# A Helical Minibinder Against a GntR-Family Regulator

A protein surface built from helices and rich in alanine gives a binder little to grasp. The site considered here, on a GntR-family DNA-binding transcriptional regulator from Lentzea, mixed alanine, glycine, valine and leucine with acidic and basic side chains. The chemical problem was to cover the nonpolar groups while accommodating the charges beside them, which are costly to remove from water.

Target sequence: MSLPAVRPVARRGVAGEAADRIRDAILSGELAAGTALKEVELASRLGVSRGSVREGLVLLEGEGLVVSEWHRGTWVRALDPEDVEEIYTLRTALDVLAMRTAAVKARNFDALDAVVGAMKLARTDAERVALDIEFHDAVYAATGHRRLVEAWQAIRSQVHLFLLARIVGDPSYQDNVVPEHAGLVAVLRSGDAAKAGRVAEEHLRGSYAKLVEQR

Starting binder sequence: MSFAFWLRILRRVFRQAGPASRRRFFRMLRDAFRDDDDDDGDDDDDRLRRFAAVVNAFVRLLAEQ

Predicted complex (target, then binder):
Amino acid sequence: MSLPAVRPVARRGVAGEAADRIRDAILSGELAAGTALKEVELASRLGVSRGSVREGLVLLEGEGLVVSEWHRGTWVRALDPEDVEEIYTLRTALDVLAMRTAAVKARNFDALDAVVGAMKLARTDAERVALDIEFHDAVYAATGHRRLVEAWQAIRSQVHLFLLARIVGDPSYQDNVVPEHAGLVAVLRSGDAAKAGRVAEEHLRGSYAKLVEQR
Amino acid sequence: MSFAFWLRILRRVFRQAGPASRRRFFRMLRDAFRDDDDDDGDDDDDRLRRFAAVVNAFVRLLAEQ
């Protein structure tokens, strides 16, 4: 069966490309949480129409990265304590399942090793955060669990934004990110699903506690 | 993992690598594909696996120094 007007996914619209550029700026730390996003300025910087920027911002609002208010404008989302708690508890449930499943299912650890290696080489915390997210991408991929991967993808951008905000004022992050993630790989290699679940929960609990302290 | 993933990892570490290390990467890549350069494309998964192995080996080399 074919639907009218359904086209192959072979091209991206200008609005999608605008969204990608703005997302990269948010998640690199160039546009901080709470920053006002001016359509005219963004259109000028990106070389696209204001309409394309507006459509791109709608996409980012759907991802949870920006917040729009009629007559007030659009901002990079600044996560309040309730958002932080909801993201943490949801992510913990997903990561525990992902780690337990990957401990049983993973056959190849090259992607995980490569991400940890890249973390050692990173020169900025924004780069370390991006690699932290890619590490978890690799864990979820190793589960072979399509629905779990989809669930992770649905929250991935907000988790990235949350982690980027969490590391502000945390000098220990750059010292801990490599050993903590190398430890997670070692547990996955052991094949111990119960331990994988426990260390996943402890890893995220430590991260949440750190964020709460910084407020 | 996809080609896009491995390319992102490579780009990140290549930015940090000096010219000598970058030249070493290309030698590693050439060596990994030397005997299979007459490519009719019968196994794109094999080509991805080789690329991934080269990138992984390069990351390991840089990180252990």

Nothing was measured at the bench; all structures and effects on binding were computed.

The binder had 65 residues, and every residue numbered above 100 below belongs to the target. Binder helix 1 laid F5 and W6 against the target surface around A111, while R8, R12 and R15 formed salt bridges with target glutamates. Helix 3 contributed N56, V59 and L62. Each variant was made from the best design so far, called the template, and compared with it. Substitutions were carried forward only when a variant came out ahead.

## The polar side chains of helix 1

The double substitution R8→K + R12→K, in helix 1, was predicted to be harmful. Both arginines had formed salt bridges with target E134. K8 kept its bridge but lay near the like charge of target R156, while K12 still rested on L131 and lost its bridge. Lysine preserves charge but has less reach and fewer hydrogen-bond donors than arginine. That may have mattered at either position, since the two were changed together.

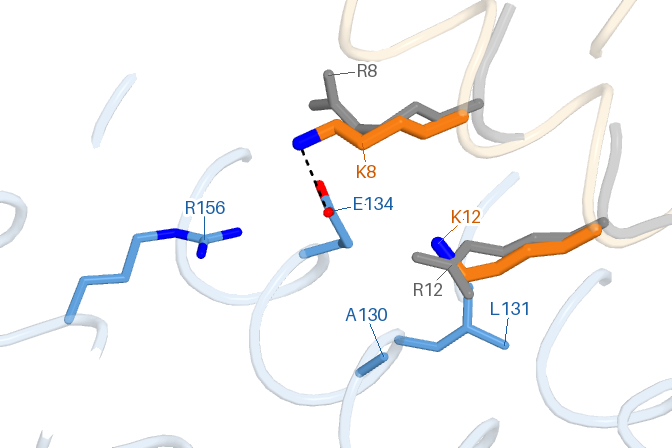
R8→K + R12→K beside target L131, E134 and R156, with old side chains in gray, new ones in orange and target residues in blue. Here and below, any dashes link polar atoms that lie close in one sampled model; a bond that most other predictions lack is treated as absent in the text.

R8→P came out far behind in the prediction. The arginine that had paired with target E134 was gone, and the binder could no longer be placed reliably on the target. Proline lacks both the charge and the backbone NH that a helix uses for hydrogen bonding, so it may have distorted helix 1 as well as removing a salt bridge.

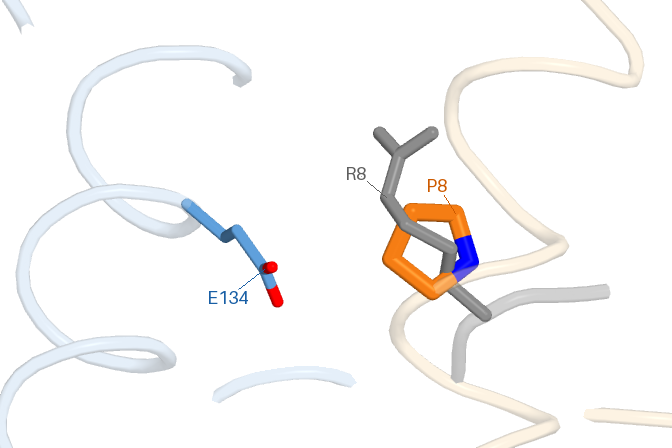
R8→P beside target E134.

M1→V + Q16→R, in the N-terminal loop and helix 1, was predicted to be harmless but offered no gain. V1 retained the methionine's contact with target A138 and added A111, and binder F5 also reached A138. R16 exchanged the glutamine's hydrogen bond to target R123 for a salt bridge with E127, while placing its positive charge against R123. Gains and costs may have cancelled.

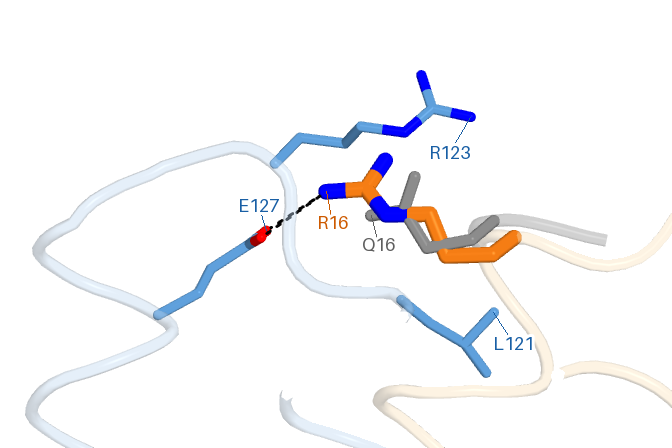
Q16→R with target L121, R123 and E127.

## The alanine-rich surface and its rim

F5→A, in helix 1, was predicted to destabilize the complex greatly. The phenyl ring had lain against target A111 and V115, and with only a methyl group in its place no dependable binding geometry emerged. Small target side chains leave the binder to supply most of the bulk at an interface, which alanine probably could not do.

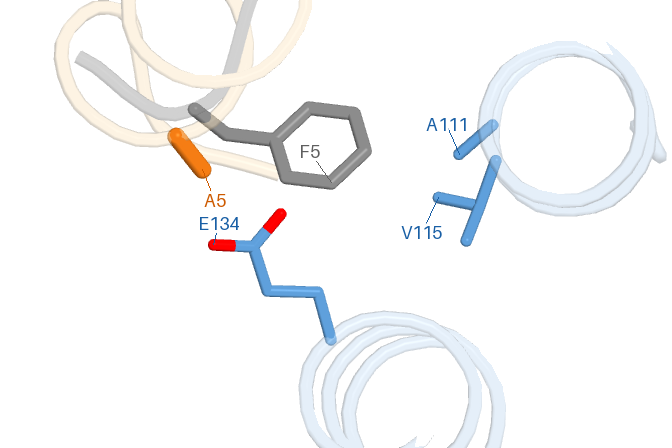
F5→A with target A111, V115 and E134.

The calculation disfavored V59→L in helix 3. Valine had touched both A114 and G117 of the target, whereas leucine touched only A114. Elsewhere, binder I9 gained contact with V115, and the hydrogen bond from binder N56 moved to the backbone of D110. These shifts suggested that the longer side chain sat less well on the shallow alanine and glycine surface and nudged its neighbors.

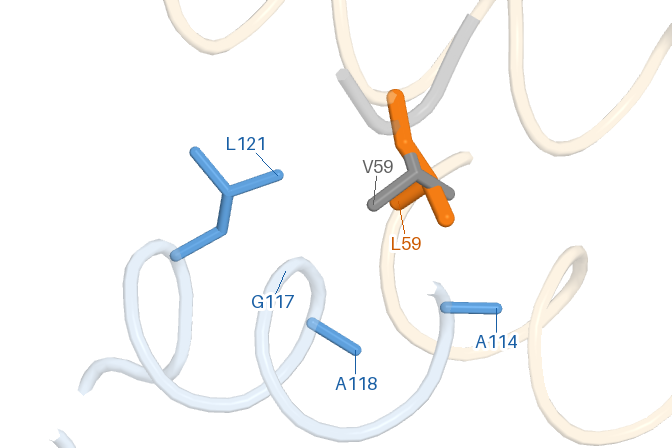
V59→L with target A114, G117, A118 and L121.

With R15→M, in helix 1, the prediction was essentially unchanged. Methionine gave up the salt bridge to target E127 and found no lasting partner, and binder Q16 lost its hydrogen bond to R123. These polar interactions apparently contributed little overall, as often happens where water competes for the same groups. The template kept R15.

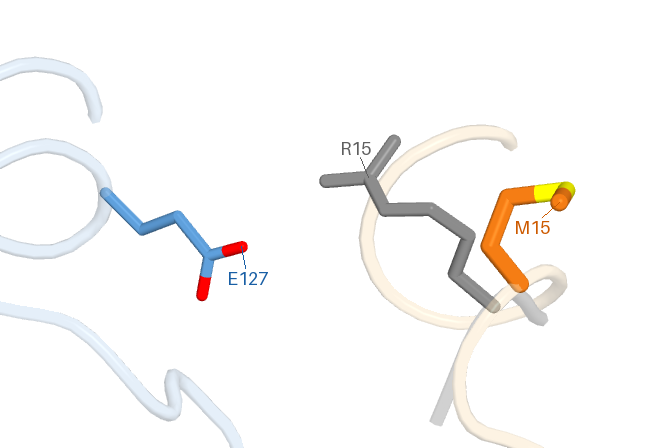
R15→M beside target E127.

F5→H was strongly disfavored by the calculation. Where phenylalanine had covered target A111 and V115, histidine left the binder without a well-defined position. Histidine is also flat and aromatic, but it is smaller and its ring nitrogens need hydrogen-bond partners. Aromatic character alone therefore seemed insufficient on this hydrocarbon patch.

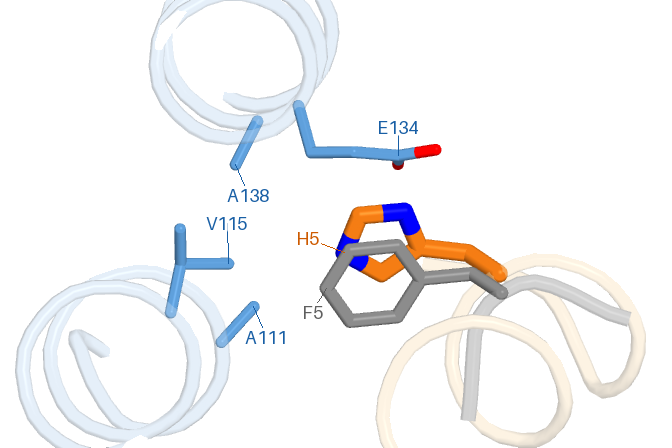
F5→H with target A111, V115, E134 and A138.

One residue along helix 1, W6→Q was predicted to be very harmful. Tryptophan had spread across target D110, A111 and A114, and the variant yielded no trustworthy model of the complex. A flexible, polar glutamine was presumably a poor replacement for a broad, rigid ring that could cover several short side chains at once.

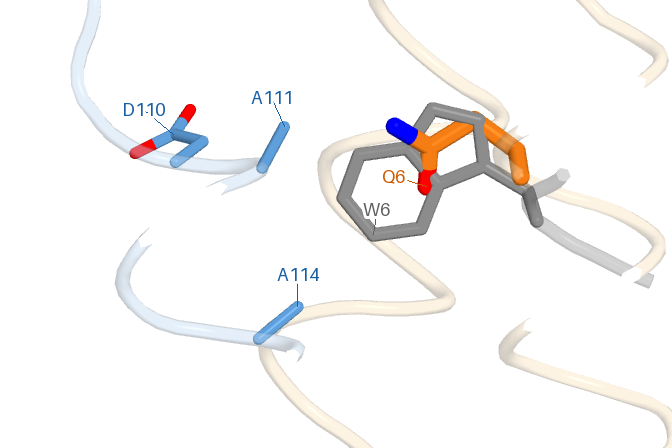
W6→Q with target D110, A111 and A114.

The helix 1 variant F5→L + I9→V + R15→Y fell far behind the template in the prediction. Beforehand, F5 had rested on target A111 and V115, I9 had only grazed A114, V115 and L131, and R15 had paired with E127. Afterward, the binder's placement was too uncertain to assign contacts. Loss of nonpolar bulk at position 5 would agree with the earlier variants, but the three effects could not be separated.

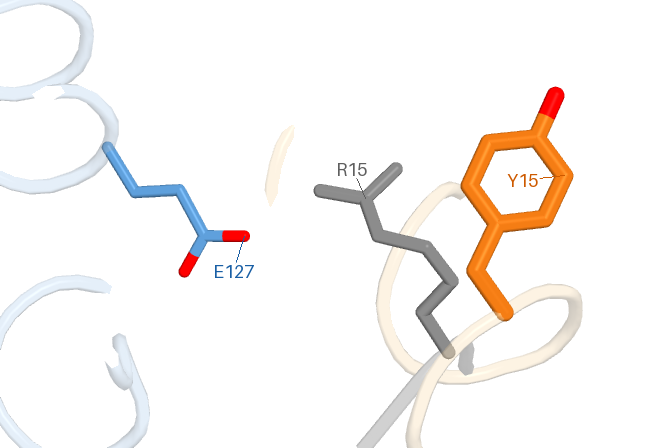
R15→Y near target E127, with the variant superimposed on the template's pose.

F5→Y + R8→K was predicted to destabilize the complex severely. The template had engaged target A111 and V115 through F5 and E134 through R8, but the variant had no convincing bound arrangement. Tyrosine adds a hydroxyl that may be costly to bury, and lysine changes the geometry of a salt bridge. Either or both could have been responsible, conservative as each looked in sequence.

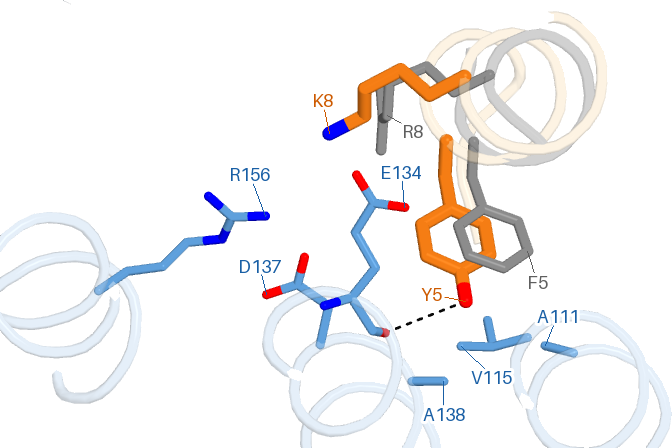
F5→Y + R8→K with target A111, V115, E134, D137, A138 and R156.

The calculation heavily disfavored R15→L + N56→D, in helices 1 and 3 respectively. L15 lost the salt bridge to target E127. D56 stayed against target D110, but a negative charge now stood where asparagine had made a hydrogen bond. Because R15→M had lost the same bridge without a predicted penalty, repulsion between the carboxylates was the likelier cause, although N56→D was not examined alone.

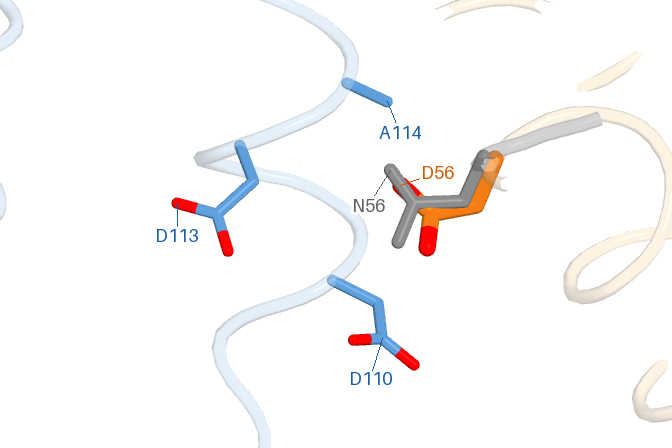
N56→D with target D110, D113 and A114.

F5→P came out far behind in the prediction. The ring that had covered target A111 and V115 was removed, and the binder's location became uncertain. Proline can be tolerated near the start of a helix, so the missing ring may have mattered as much as any backbone strain. Every replacement at position 5 was consistent with a need for a large, wholly nonpolar ring.

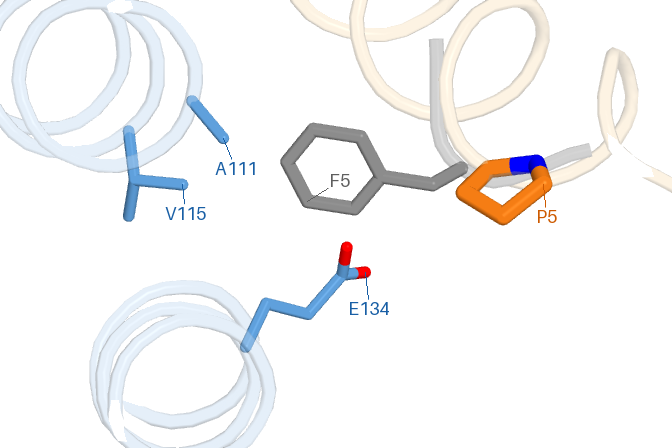
F5→P near target A111, V115 and E134, with the variant superimposed on the template's pose.

## The region around target L131 and the periphery

R12→H, in helix 1, was predicted to be helpful, and this variant became the template. Histidine kept the contact with target L131 and gave up the salt bridge to E134, which remained paired with binder R8. The contacts alone did not explain the gain. Possibly a compact, largely neutral ring suited the neighborhood of a leucine better than the long, charged chain of arginine or lysine.

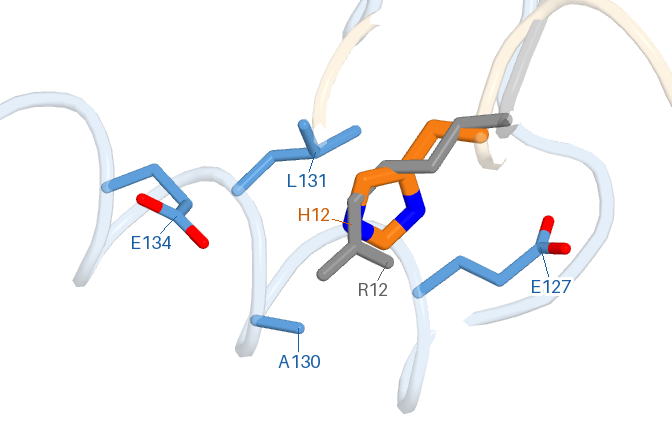
R12→H with target E127, A130, L131 and E134.

A57→R, in helix 3, came out level with the new template in the prediction and was not adopted. Neither alanine nor arginine made a persistent contact with the target, which probably explained why so large a change in size and charge was tolerated.

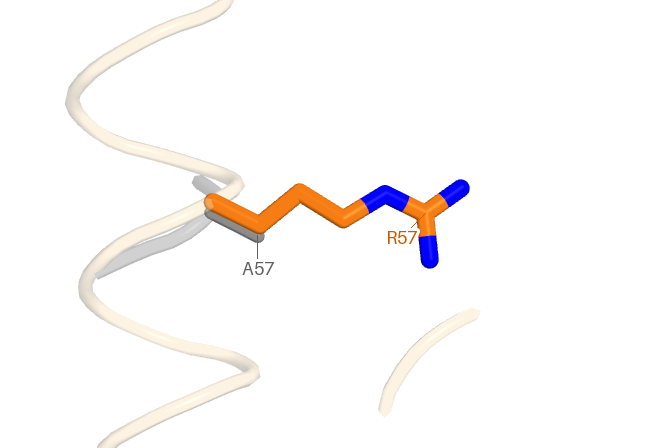
A57→R, with no target residue near enough to be drawn.

M1→H + R8→I + L62→I, spanning the N-terminal loop and helices 1 and 3, was predicted to be very harmful. H1 kept contact with target A138 and added A111, binder F5 also reached A138, and I62 met L121 as leucine had. I8 still lay against E134 but could not form arginine's salt bridge. Covering that carboxylate without a countercharge was a plausible cause, though the other substitutions could have contributed.

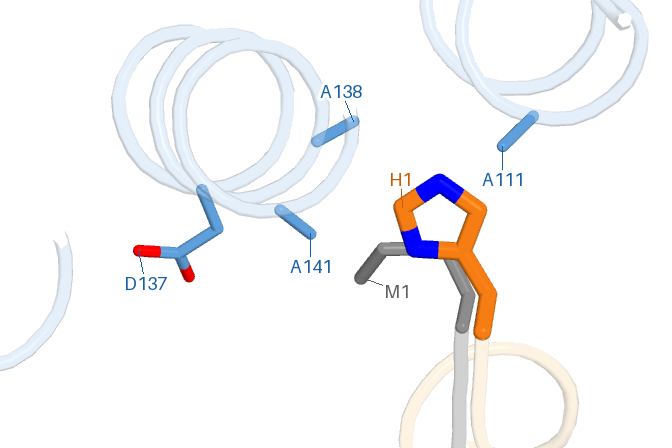
M1→H with target A111, D137, A138 and A141.

H12→F + R24→E, in helices 1 and 2, was predicted to stabilize the complex, and both substitutions entered the template. Histidine had rested only on target L131. Phenylalanine also reached A118, L121, A122 and E127, while binder R8 lost some close contact with E134. Position 24 had no lasting contact before or after. Better filling of a largely nonpolar patch was the natural inference, but an effect of the charge reversal could not be excluded.

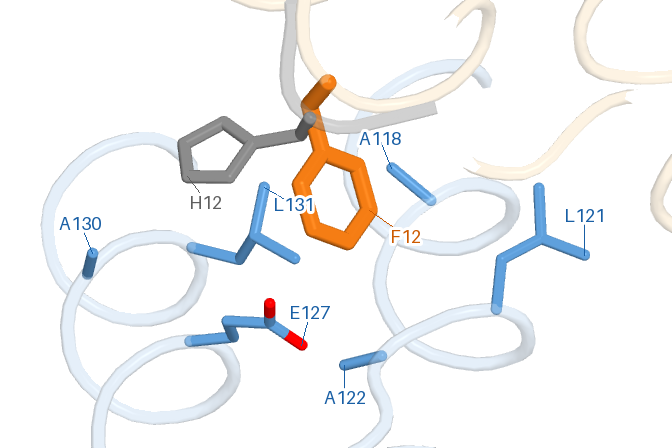
H12→F with target A118, L121, A122, E127 and L131.

The calculation neither favored nor disfavored A4→S in helix 1, so the template kept its alanine. Neither side chain engaged the target steadily. The salt bridge between binder R15 and target E127, which had lapsed in the template, reappeared without evident benefit, again suggesting that it counted for little.

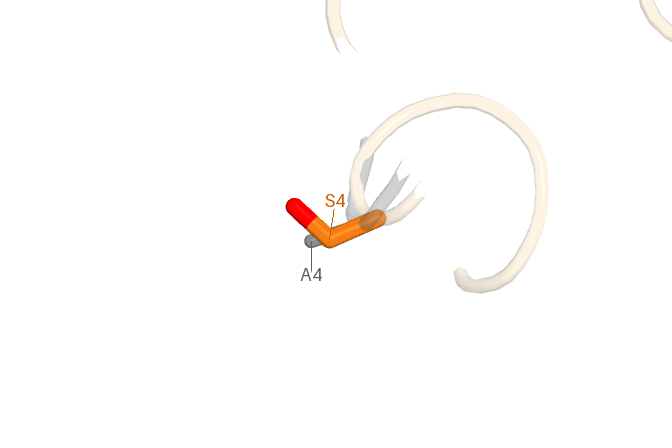
A4→S, with no target residue near enough to be drawn.

## Helix 3 opposite target D110

A52→G + N56→T + A57→R, all in helix 3, came out ahead in the prediction, and all three substitutions were kept. In the template, N56 had by now only brushed target D110, D113 and A114. T56 sat against D110 and A114 and formed a hydrogen bond to the D110 backbone. G52 came into glancing contact with D110, which A52 had not engaged, while R57 stayed clear of the target. Elsewhere, binder M1 gained D137 and V13 lost A118.

Threonine offers a hydroxyl and a methyl group, which may have suited a polar backbone next to an alanine. A57→R alone had made no predicted difference on an earlier template, pointing toward positions 52 and 56, but neither was isolated.

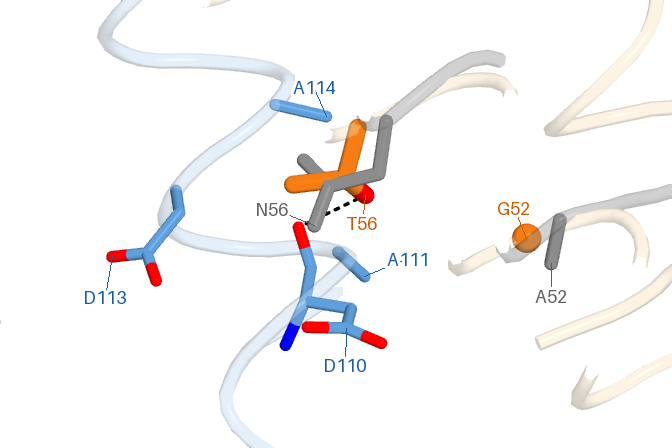
N56→T + A52→G with target D110, A111, D113 and A114.

## The interface as a whole

That variant was the best design overall. It differed from the start by R12→F + R24→E + A52→G + N56→T + A57→R, came out far ahead of it in the prediction, and had a confidently modelled interface.

Final binder sequence: MSFAFWLRILRFVFRQAGPASRREFFRMLRDAFRDDDDDDGDDDDDRLRRFGAVVTRFVRLLAEQ

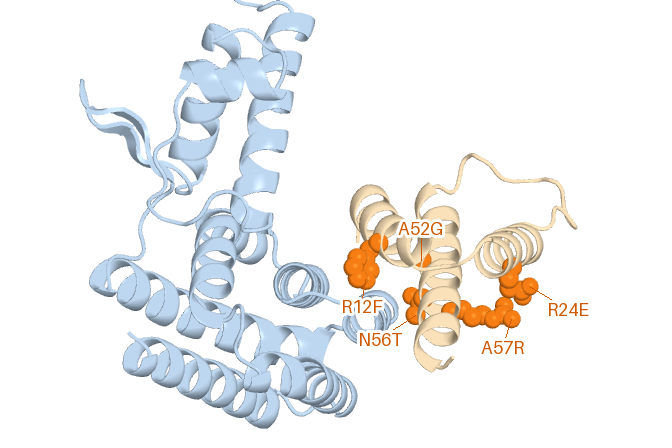
The whole final complex, with the target in pale blue, the binder in pale orange and side chains that differ from the start as orange spheres.

The predictions favored a binder that presented large aromatic side chains along helix 1: phenylalanine at position 5 over target A111 and V115, tryptophan at 6 across D110, A111 and A114, and phenylalanine at 12 among A118, L121 and L131. They also favored arginine at position 8, paired with E134, since every variant that replaced it fell behind. The salt bridges from positions 12 and 15 appeared dispensable. On helix 3, the preferred design placed a small, neutral hydrogen-bonding residue at 56 and a compact valine at 59, with L62 against target L121.

The changes to avoid, by the same predictions, were smaller or more polar side chains at positions 5 and 6, proline in helix 1, a longer side chain at 59 and, probably, a negative charge facing target D110. In the models, this target was best served by broad nonpolar rings over its small hydrophobic residues, supported by a well-placed arginine at E134.